Scientist: How does a small helical binder cover a site that mixes oily, methionine-rich helices with polar strands and charged side chains? The target is a bacterial pyridoxamine 5'-phosphate oxidase N-terminal domain-containing protein, and the binder is an 80-residue minibinder.

Target sequence: MDKLTTKLLTHQNECTISWITRDGSPASTVVSFIWEDGAIWMTALSASARVGAIRRDPRISVVVSGKGCKVGDTRCVSMRGRCEILDSAEIRDWFFPRFSRKVLHKSRMGASMMAKAMNSPGNLVLKFTPEKTIPYDARRAMQVANFLP

Starting binder: DLEKFVNKGDPREIGRLIIFLFKRINSGSVSPEEEAKMLGTIEFLFKLFNAAAEKSGSDEADQIFNEIFSVSAIEDDEDD

Modelled complex:
Amino acid sequence: MDKLTTKLLTHQNECTISWITRDGSPASTVVSFIWEDGAIWMTALSASARVGAIRRDPRISVVVSGKGCKVGDTRCVSMRGRCEILDSAEIRDWFFPRFSRKVLHKSRMGASMMAKAMNSPGNLVLKFTPEKTIPYDARRAMQVANFLP
Amino acid sequence: DLEKFVNKGDPREIGRLIIFLFKRINSGSVSPEEEAKMLGTIEFLFKLFNAAAEKSGSDEADQIFNEIFSVSAIEDDEDD
Repeated sequence: MDKLTTKLLTHQNECTISWITRDGSPASTVVSFIWEDGAIWMTALSASARVGAIRRDPRISVVVSGKGCKVGDTRCVSMRGRCEILDSAEIRDWFFPRFSRKVLHKSRMGASMMAKAMNSPGNLVLKFTPEKTIPYDARRAMQVANFLP
Repeated sequence: DLEKFVNKGDPREIGRLIIFLFKRINSGSVSPEEEAKMLGTIEFLFKLFNAAAEKSGSDEADQIFNEIFSVSAIEDDEDD
């Protein structure tokens, strides 16, 4: 994985996740994430449609865009892979403090309280492991356009 | 009117209050004492939100859940 992609995954706070609904159609939403241990980590309500869908078929797609991010506003990364639903105390105690610190990076007390509140049975941990990663950077297209006229 | 929001049991209304309080905390304009009180309120509201979202089982509850955690994602480069 190249340095620009790693930098994007480290600094961007939101991604688009897509899953397979019961009728085979794609559905998508935007979620906050953290990039750790070669995976995209997220949380979801246990009752959510996407949790039900992932239990049926763990294949999802994840897109991380550089939009609104200084690291690479012309860059995005599209990933396909499998998502695990994890619920152990060890994983919860590792995930929620880290996730909350990234989301509420301006308030350490706020992040600590958020981590405690989120660490409840109704909130599951999702671990997405990329199997195919396709980076894109619009800078090359812009350089060609500037060269022509 | 907090009690009216809570008594309705609507996860959207509870979630909007959580978002409002997080935005206040993340603005940097509240004292540490006020922040601690707001966080205690947020912790209580999360419990109510989770209960309401479980009963509704709706995509709307899931959307609000995701929005709560996007409250701090608007800033691109705040400081060091």

Colleague: It has to bury nonpolar surface while finding partners for the polar groups it shuts away from water. All the structures and binding outcomes here are computer predictions, not measurements.

Scientist: Take N66->D in binder helix 4, where the asparagine hydrogen-bonds to target T29 and R50.

Colleague: That is predicted to be beneficial, and it becomes the current lead. D66 rests against target V31 and forms a salt bridge with R50, while binder D62 gives up its own bridge to that arginine. Position 66 may be the better place from which to offer R50 a negative charge.

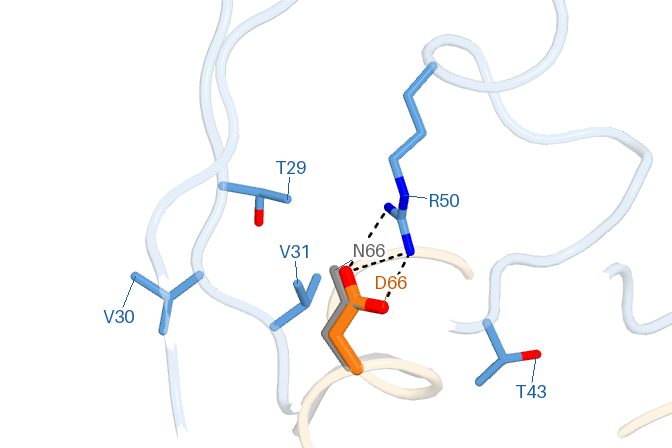
N66->D near target T29, V31 and R50, with the old side chain gray, the new one orange and target residues blue. These views use one predicted model apiece and draw its polar contacts as dashes; some don't hold up in repeat predictions, and the text doesn't count them.

Scientist: What about V71->I + E75->D in the binder's tail loop? V71 lies against target V103, and E75 hydrogen-bonds to target H105.

Colleague: The pair is predicted to be neutral, so the lead stays. I71 only grazes target L104 and D75 just reaches K106, while binder S72 gains a hydrogen bond to the backbone of target V103. The loop may simply trade one set of modest contacts for another.

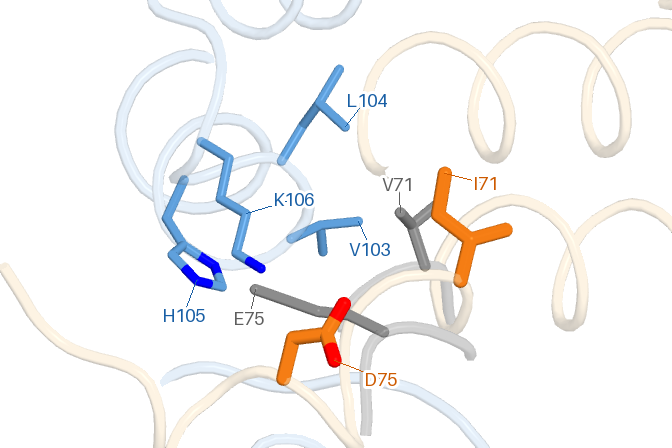
V71->I + E75->D beside target V103, L104, H105 and K106.

Scientist: And E75->A alone, at that glutamate bonded to target H105?

Colleague: Predicted binding is essentially unchanged, and the substitution is not kept. A75 has no lasting contact with the target, which suggests that the hydrogen bond contributes little.

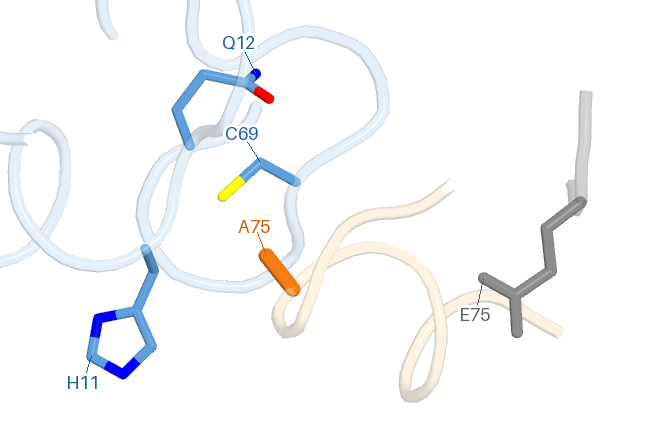
E75->A, with the old binder laid onto the new pose and target H11, Q12 and C69 drawn.

Scientist: In binder helix 3, I42 makes no consistent contact with the target. What does I42->V do?

Colleague: The variant is predicted to bind more tightly and takes over as the current lead. V42 now meets target M113, and binder N26 gains a hydrogen bond to the backbone of target H105. Since the smaller side chain is the one that makes contact, losing a methylene group may let the binder settle closer.

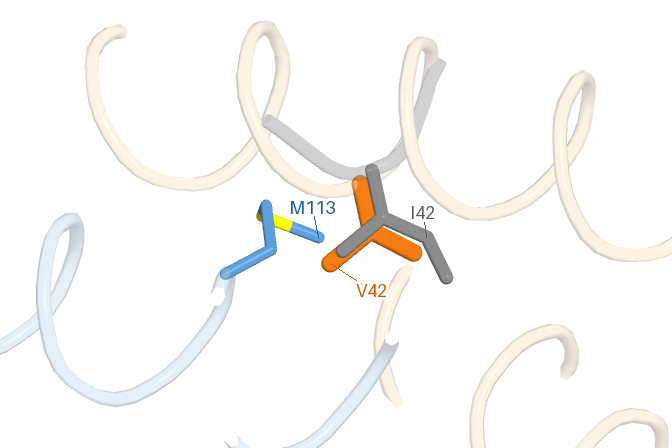
I42->V next to target M113.

Scientist: Now D62->E in binder helix 4. The aspartate sits against target S48 and hydrogen-bonds to the backbone of A49.

Colleague: Predicted binding is weaker, so D62 stays. The glutamate keeps the same charge and the same partners, and the contacts don't explain the loss.

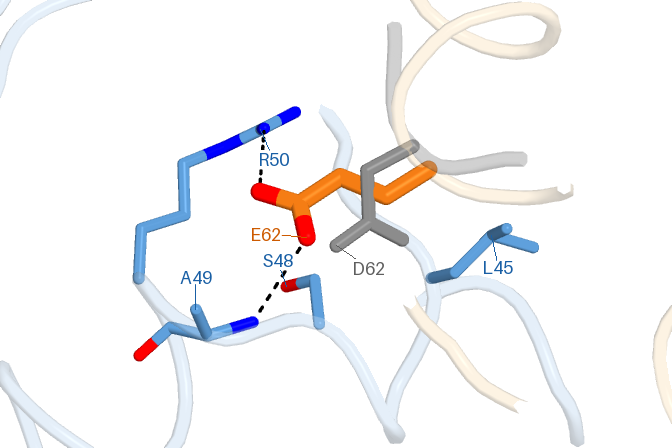
D62->E among target L45, S48, A49 and R50.

Scientist: Along the same helix, F65 nestles against target T43, A44, L45 and N123. How does F65->L fare?

Colleague: It is predicted to be strongly deleterious and is dropped. The binder no longer has a reliable modelled placement, so I can't describe the leucine's contacts. Leucine is also hydrophobic, so the likely lesson is that this patch of strands needs the size or flat face of the ring.

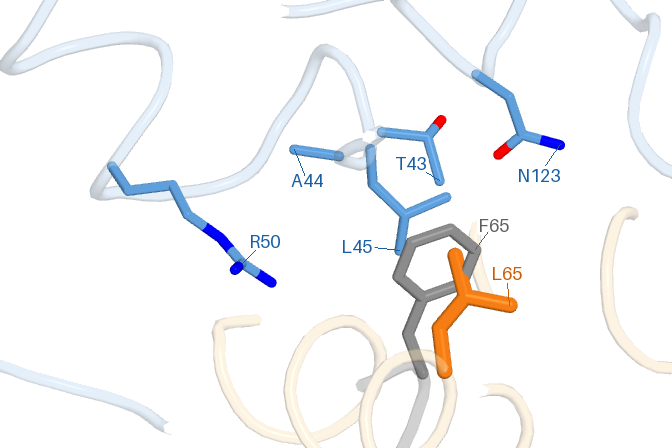
F65->L with target T43, A44, L45, R50 and N123.

Scientist: Consider F69->D + S70->T, where binder helix 4 ends. F69 touches target F99, V103, M114 and M118, and its backbone hydrogen-bonds to S32. S70 only brushes target E14 and S32.

Colleague: The calculation disfavors the pair, and the lead stands. D69 keeps the backbone bond and F99 but loses the valine and both methionines, while T70 leans on target V31 and S32. New contacts elsewhere, including a hydrogen bond from binder D66 to target T29, don't make up the difference. A carboxylate in oily surroundings is the likely cost, though the two substitutions aren't separated.

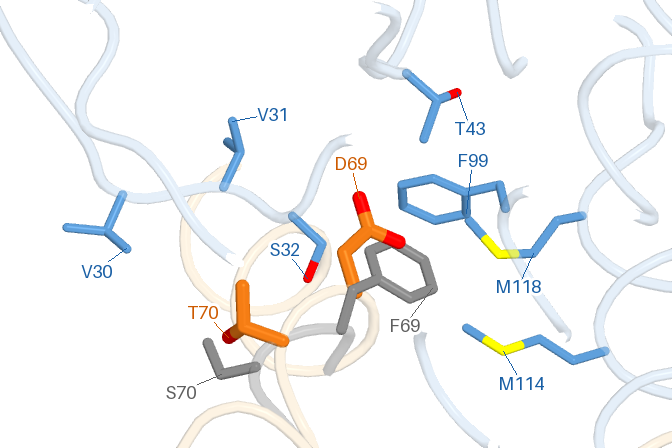
F69->D + S70->T near target V31, S32, F99, M114 and M118.

Scientist: Back in binder helix 3, L39 lies across target M109, G110 and M113. What happens with L39->V?

Colleague: Predicted binding is stronger, making this the current lead. V39 keeps both methionines and leaves G110. Binder A36 now reaches target M109 and binder F46 reaches M113, although binder N50 loses its hydrogen bond to target S120. As at position 42, a shorter side chain seems to let more of the helix lie against the target.

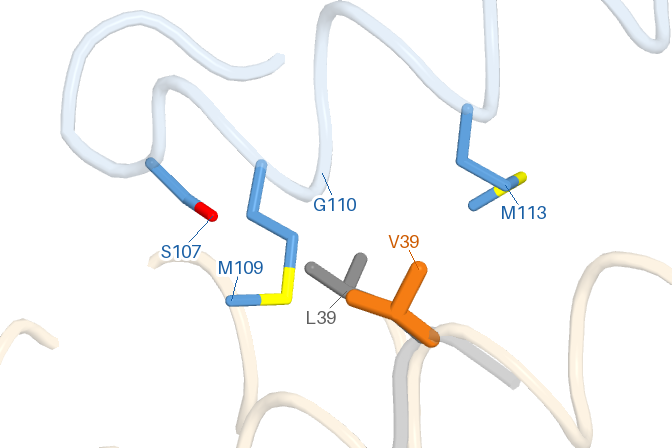
L39->V facing target S107, M109, G110 and M113.

Scientist: And N7->D in binder helix 1, where the asparagine has no regular target partner?

Colleague: The calculation is indifferent, and N7 remains. D7 doesn't engage the target either. The same chemical change that helps at position 66 presumably does little here because it has no target charge to pair with.

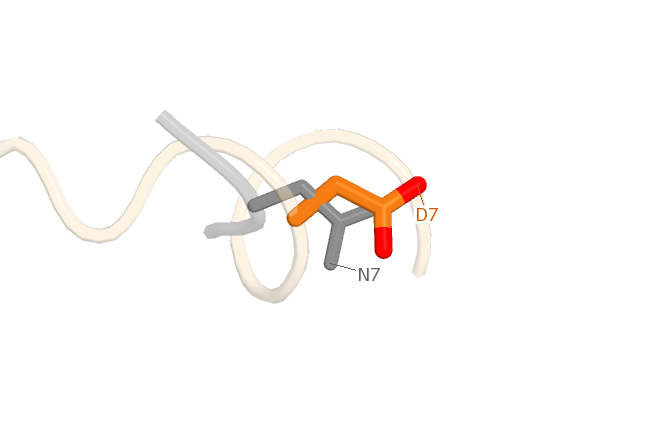
N7->D, with no target residue close enough to be drawn.

Scientist: Binder helix 2 sets F22 against target L104 and M114. What does the step F22->W give?

Colleague: The variant is predicted to bind far more weakly and is set aside. W22 keeps both partners and adds target G110, but binder V42 and F46 lose touch with target M113. The larger ring probably props helix 3 away from the target.

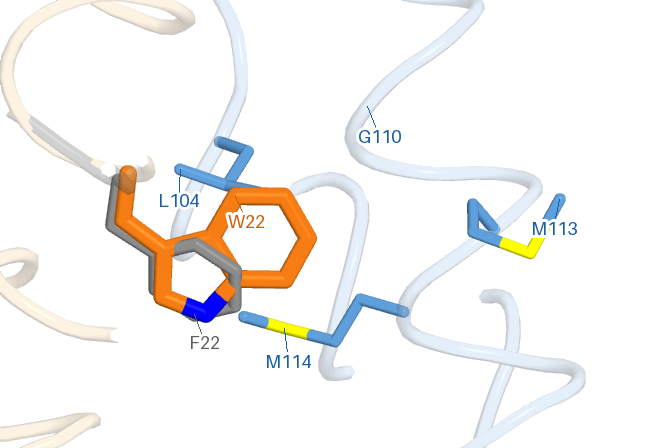
F22->W among target L104, G110, M113 and M114.

Scientist: Then take F22->M + F69->L. In the current lead, F22 still touches target L104 and M114, and F69 touches F99, M114 and M118.

Colleague: This combination is favored by the calculation, and both substitutions go forward. M22 keeps L104 and M114. L69 holds F99 and M118, lets go of M114, and makes a backbone hydrogen bond to target S32. Slimmer, more flexible nonpolar side chains may fit these neighboring spots more easily than rings do, but neither substitution can be credited alone.

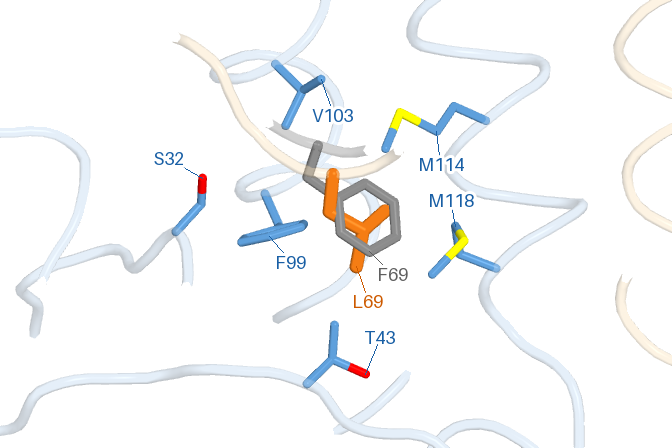
F69->L with target S32, F99, V103, M114 and M118.

Scientist: What about S58->P, in the binder loop before helix 4? The serine makes no stable target contact.

Colleague: It is predicted to be neutral and isn't adopted. P58 skims target A47, and binder D62 gains a hydrogen bond to the backbone of target A49. The loop appears to tolerate proline's rigidity without profiting from it.

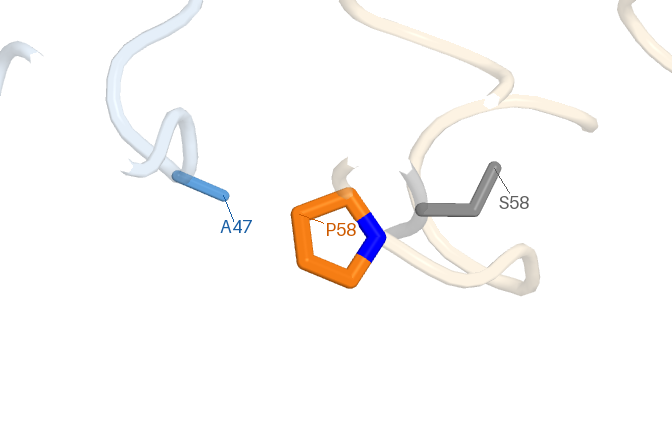
S58->P near target A47.

Scientist: And K47->E + E78->Q, in binder helix 3 and the tail? Neither original residue stays in contact with the target.

Colleague: Predicted binding hardly moves, so the lead is unchanged. The replacements also stay clear of the target, which is probably why reversing one charge and removing another matters so little.

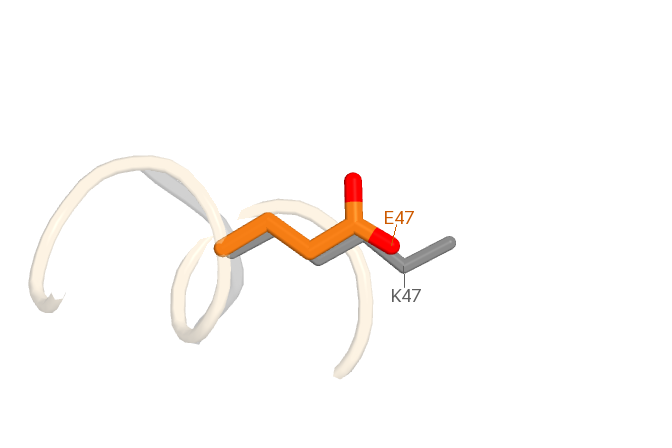
K47->E, with no target residue near enough to be drawn.

Scientist: I25, in binder helix 2, lightly touches target S107 and G110. How about I25->R?

Colleague: Predicted binding is much weaker, and I25 is retained. No dependable bound arrangement emerges, so any explanation is tentative. A long, charged side chain may not fit so near the target's backbone, or it may disturb the binder's own packing. Light contact doesn't mean that a position is free to change.

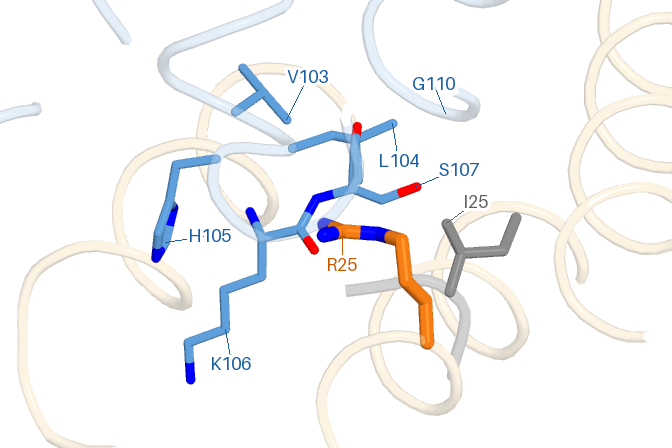
I25->R, with the variant laid onto the earlier design's pose beside target L104, K106, S107 and G110.

Scientist: With M22 now against target L104 and M114, what does M22->W do?

Colleague: The calculation strongly disfavors it, so the methionine stays. W22 keeps those partners and adds target M113, and binder I74 reaches target L104, but binder F46 loses M113. Tryptophan displaces that contact in both backgrounds, which points to a size limit at position 22.

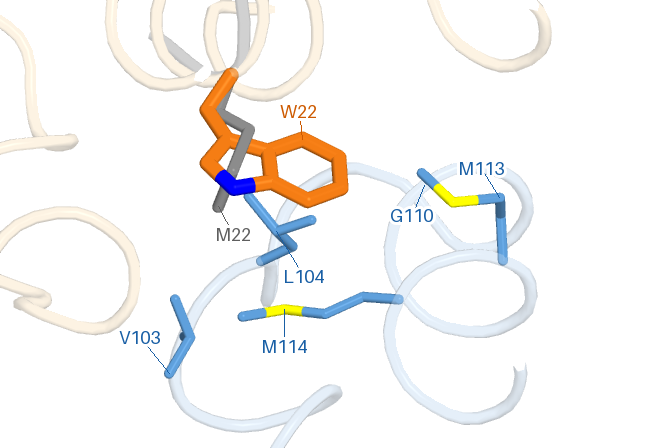
M22->W among target V103, L104, M113 and M114.

Scientist: And L69->R? The leucine touches target F99 and M118, with its backbone bonded to S32.

Colleague: That is predicted to be highly deleterious and is not carried forward. R69 keeps those contacts and also lies against target T43, hydrogen-bonding to its backbone, while binder F65 loses T43. The new positive charge also comes close to target R50. Repulsion and crowding of F65 probably outweigh the added bond. Together with the aspartate variant, this suggests that position 69 suits neither charge.

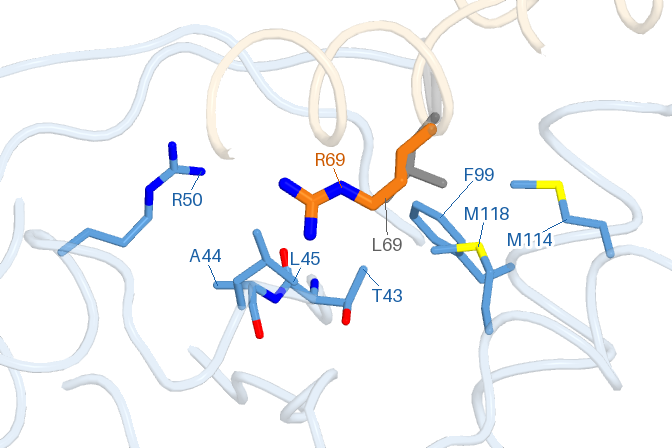
L69->R near target T43, R50, F99 and M118.

Scientist: Which design comes out best overall?

Colleague: The one carrying F22->M + L39->V + I42->V + N66->D + F69->L. It is predicted to bind far more tightly than the start, and its interface is modelled with confidence.

Final binder: DLEKFVNKGDPREIGRLIIFLMKRINSGSVSPEEEAKMVGTVEFLFKLFNAAAEKSGSDEADQIFDEILSVSAIEDDEDD

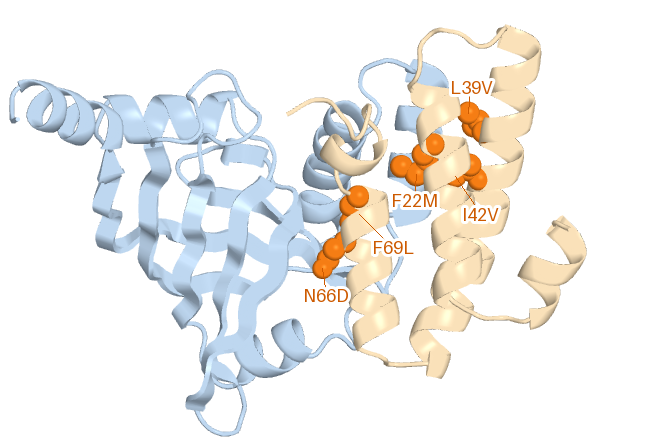
The whole final complex, with the target pale blue, the binder pale orange and the side chains that differ from the start as orange spheres.

Scientist: So what does this target want from a binder?

Colleague: The predictions favor a close nonpolar fit with a well-placed negative charge. On binder helix 4, that means phenylalanine at 65 against target T43, A44 and L45, aspartate at 66 for R50, and aspartate rather than glutamate at 62. Position 69 suits a nonpolar residue facing target F99 and M118, and position 22 a moderately sized one facing L104 and M114, with leucine and methionine favored as a pair. On helix 3, compact valines at 39 and 42 accompany closer packing along target M109 and M113, with binder F46 joining in.

The calculations argue against tryptophan at binder position 22, arginine at 25, leucine at 65 and charge at 69. The substitutions tried at 7, 47, 58, 71, 75 and 78 make little predicted difference. Added contacts are no guarantee either: what the predictions favor is a side chain that fits while leaving its neighbors in place.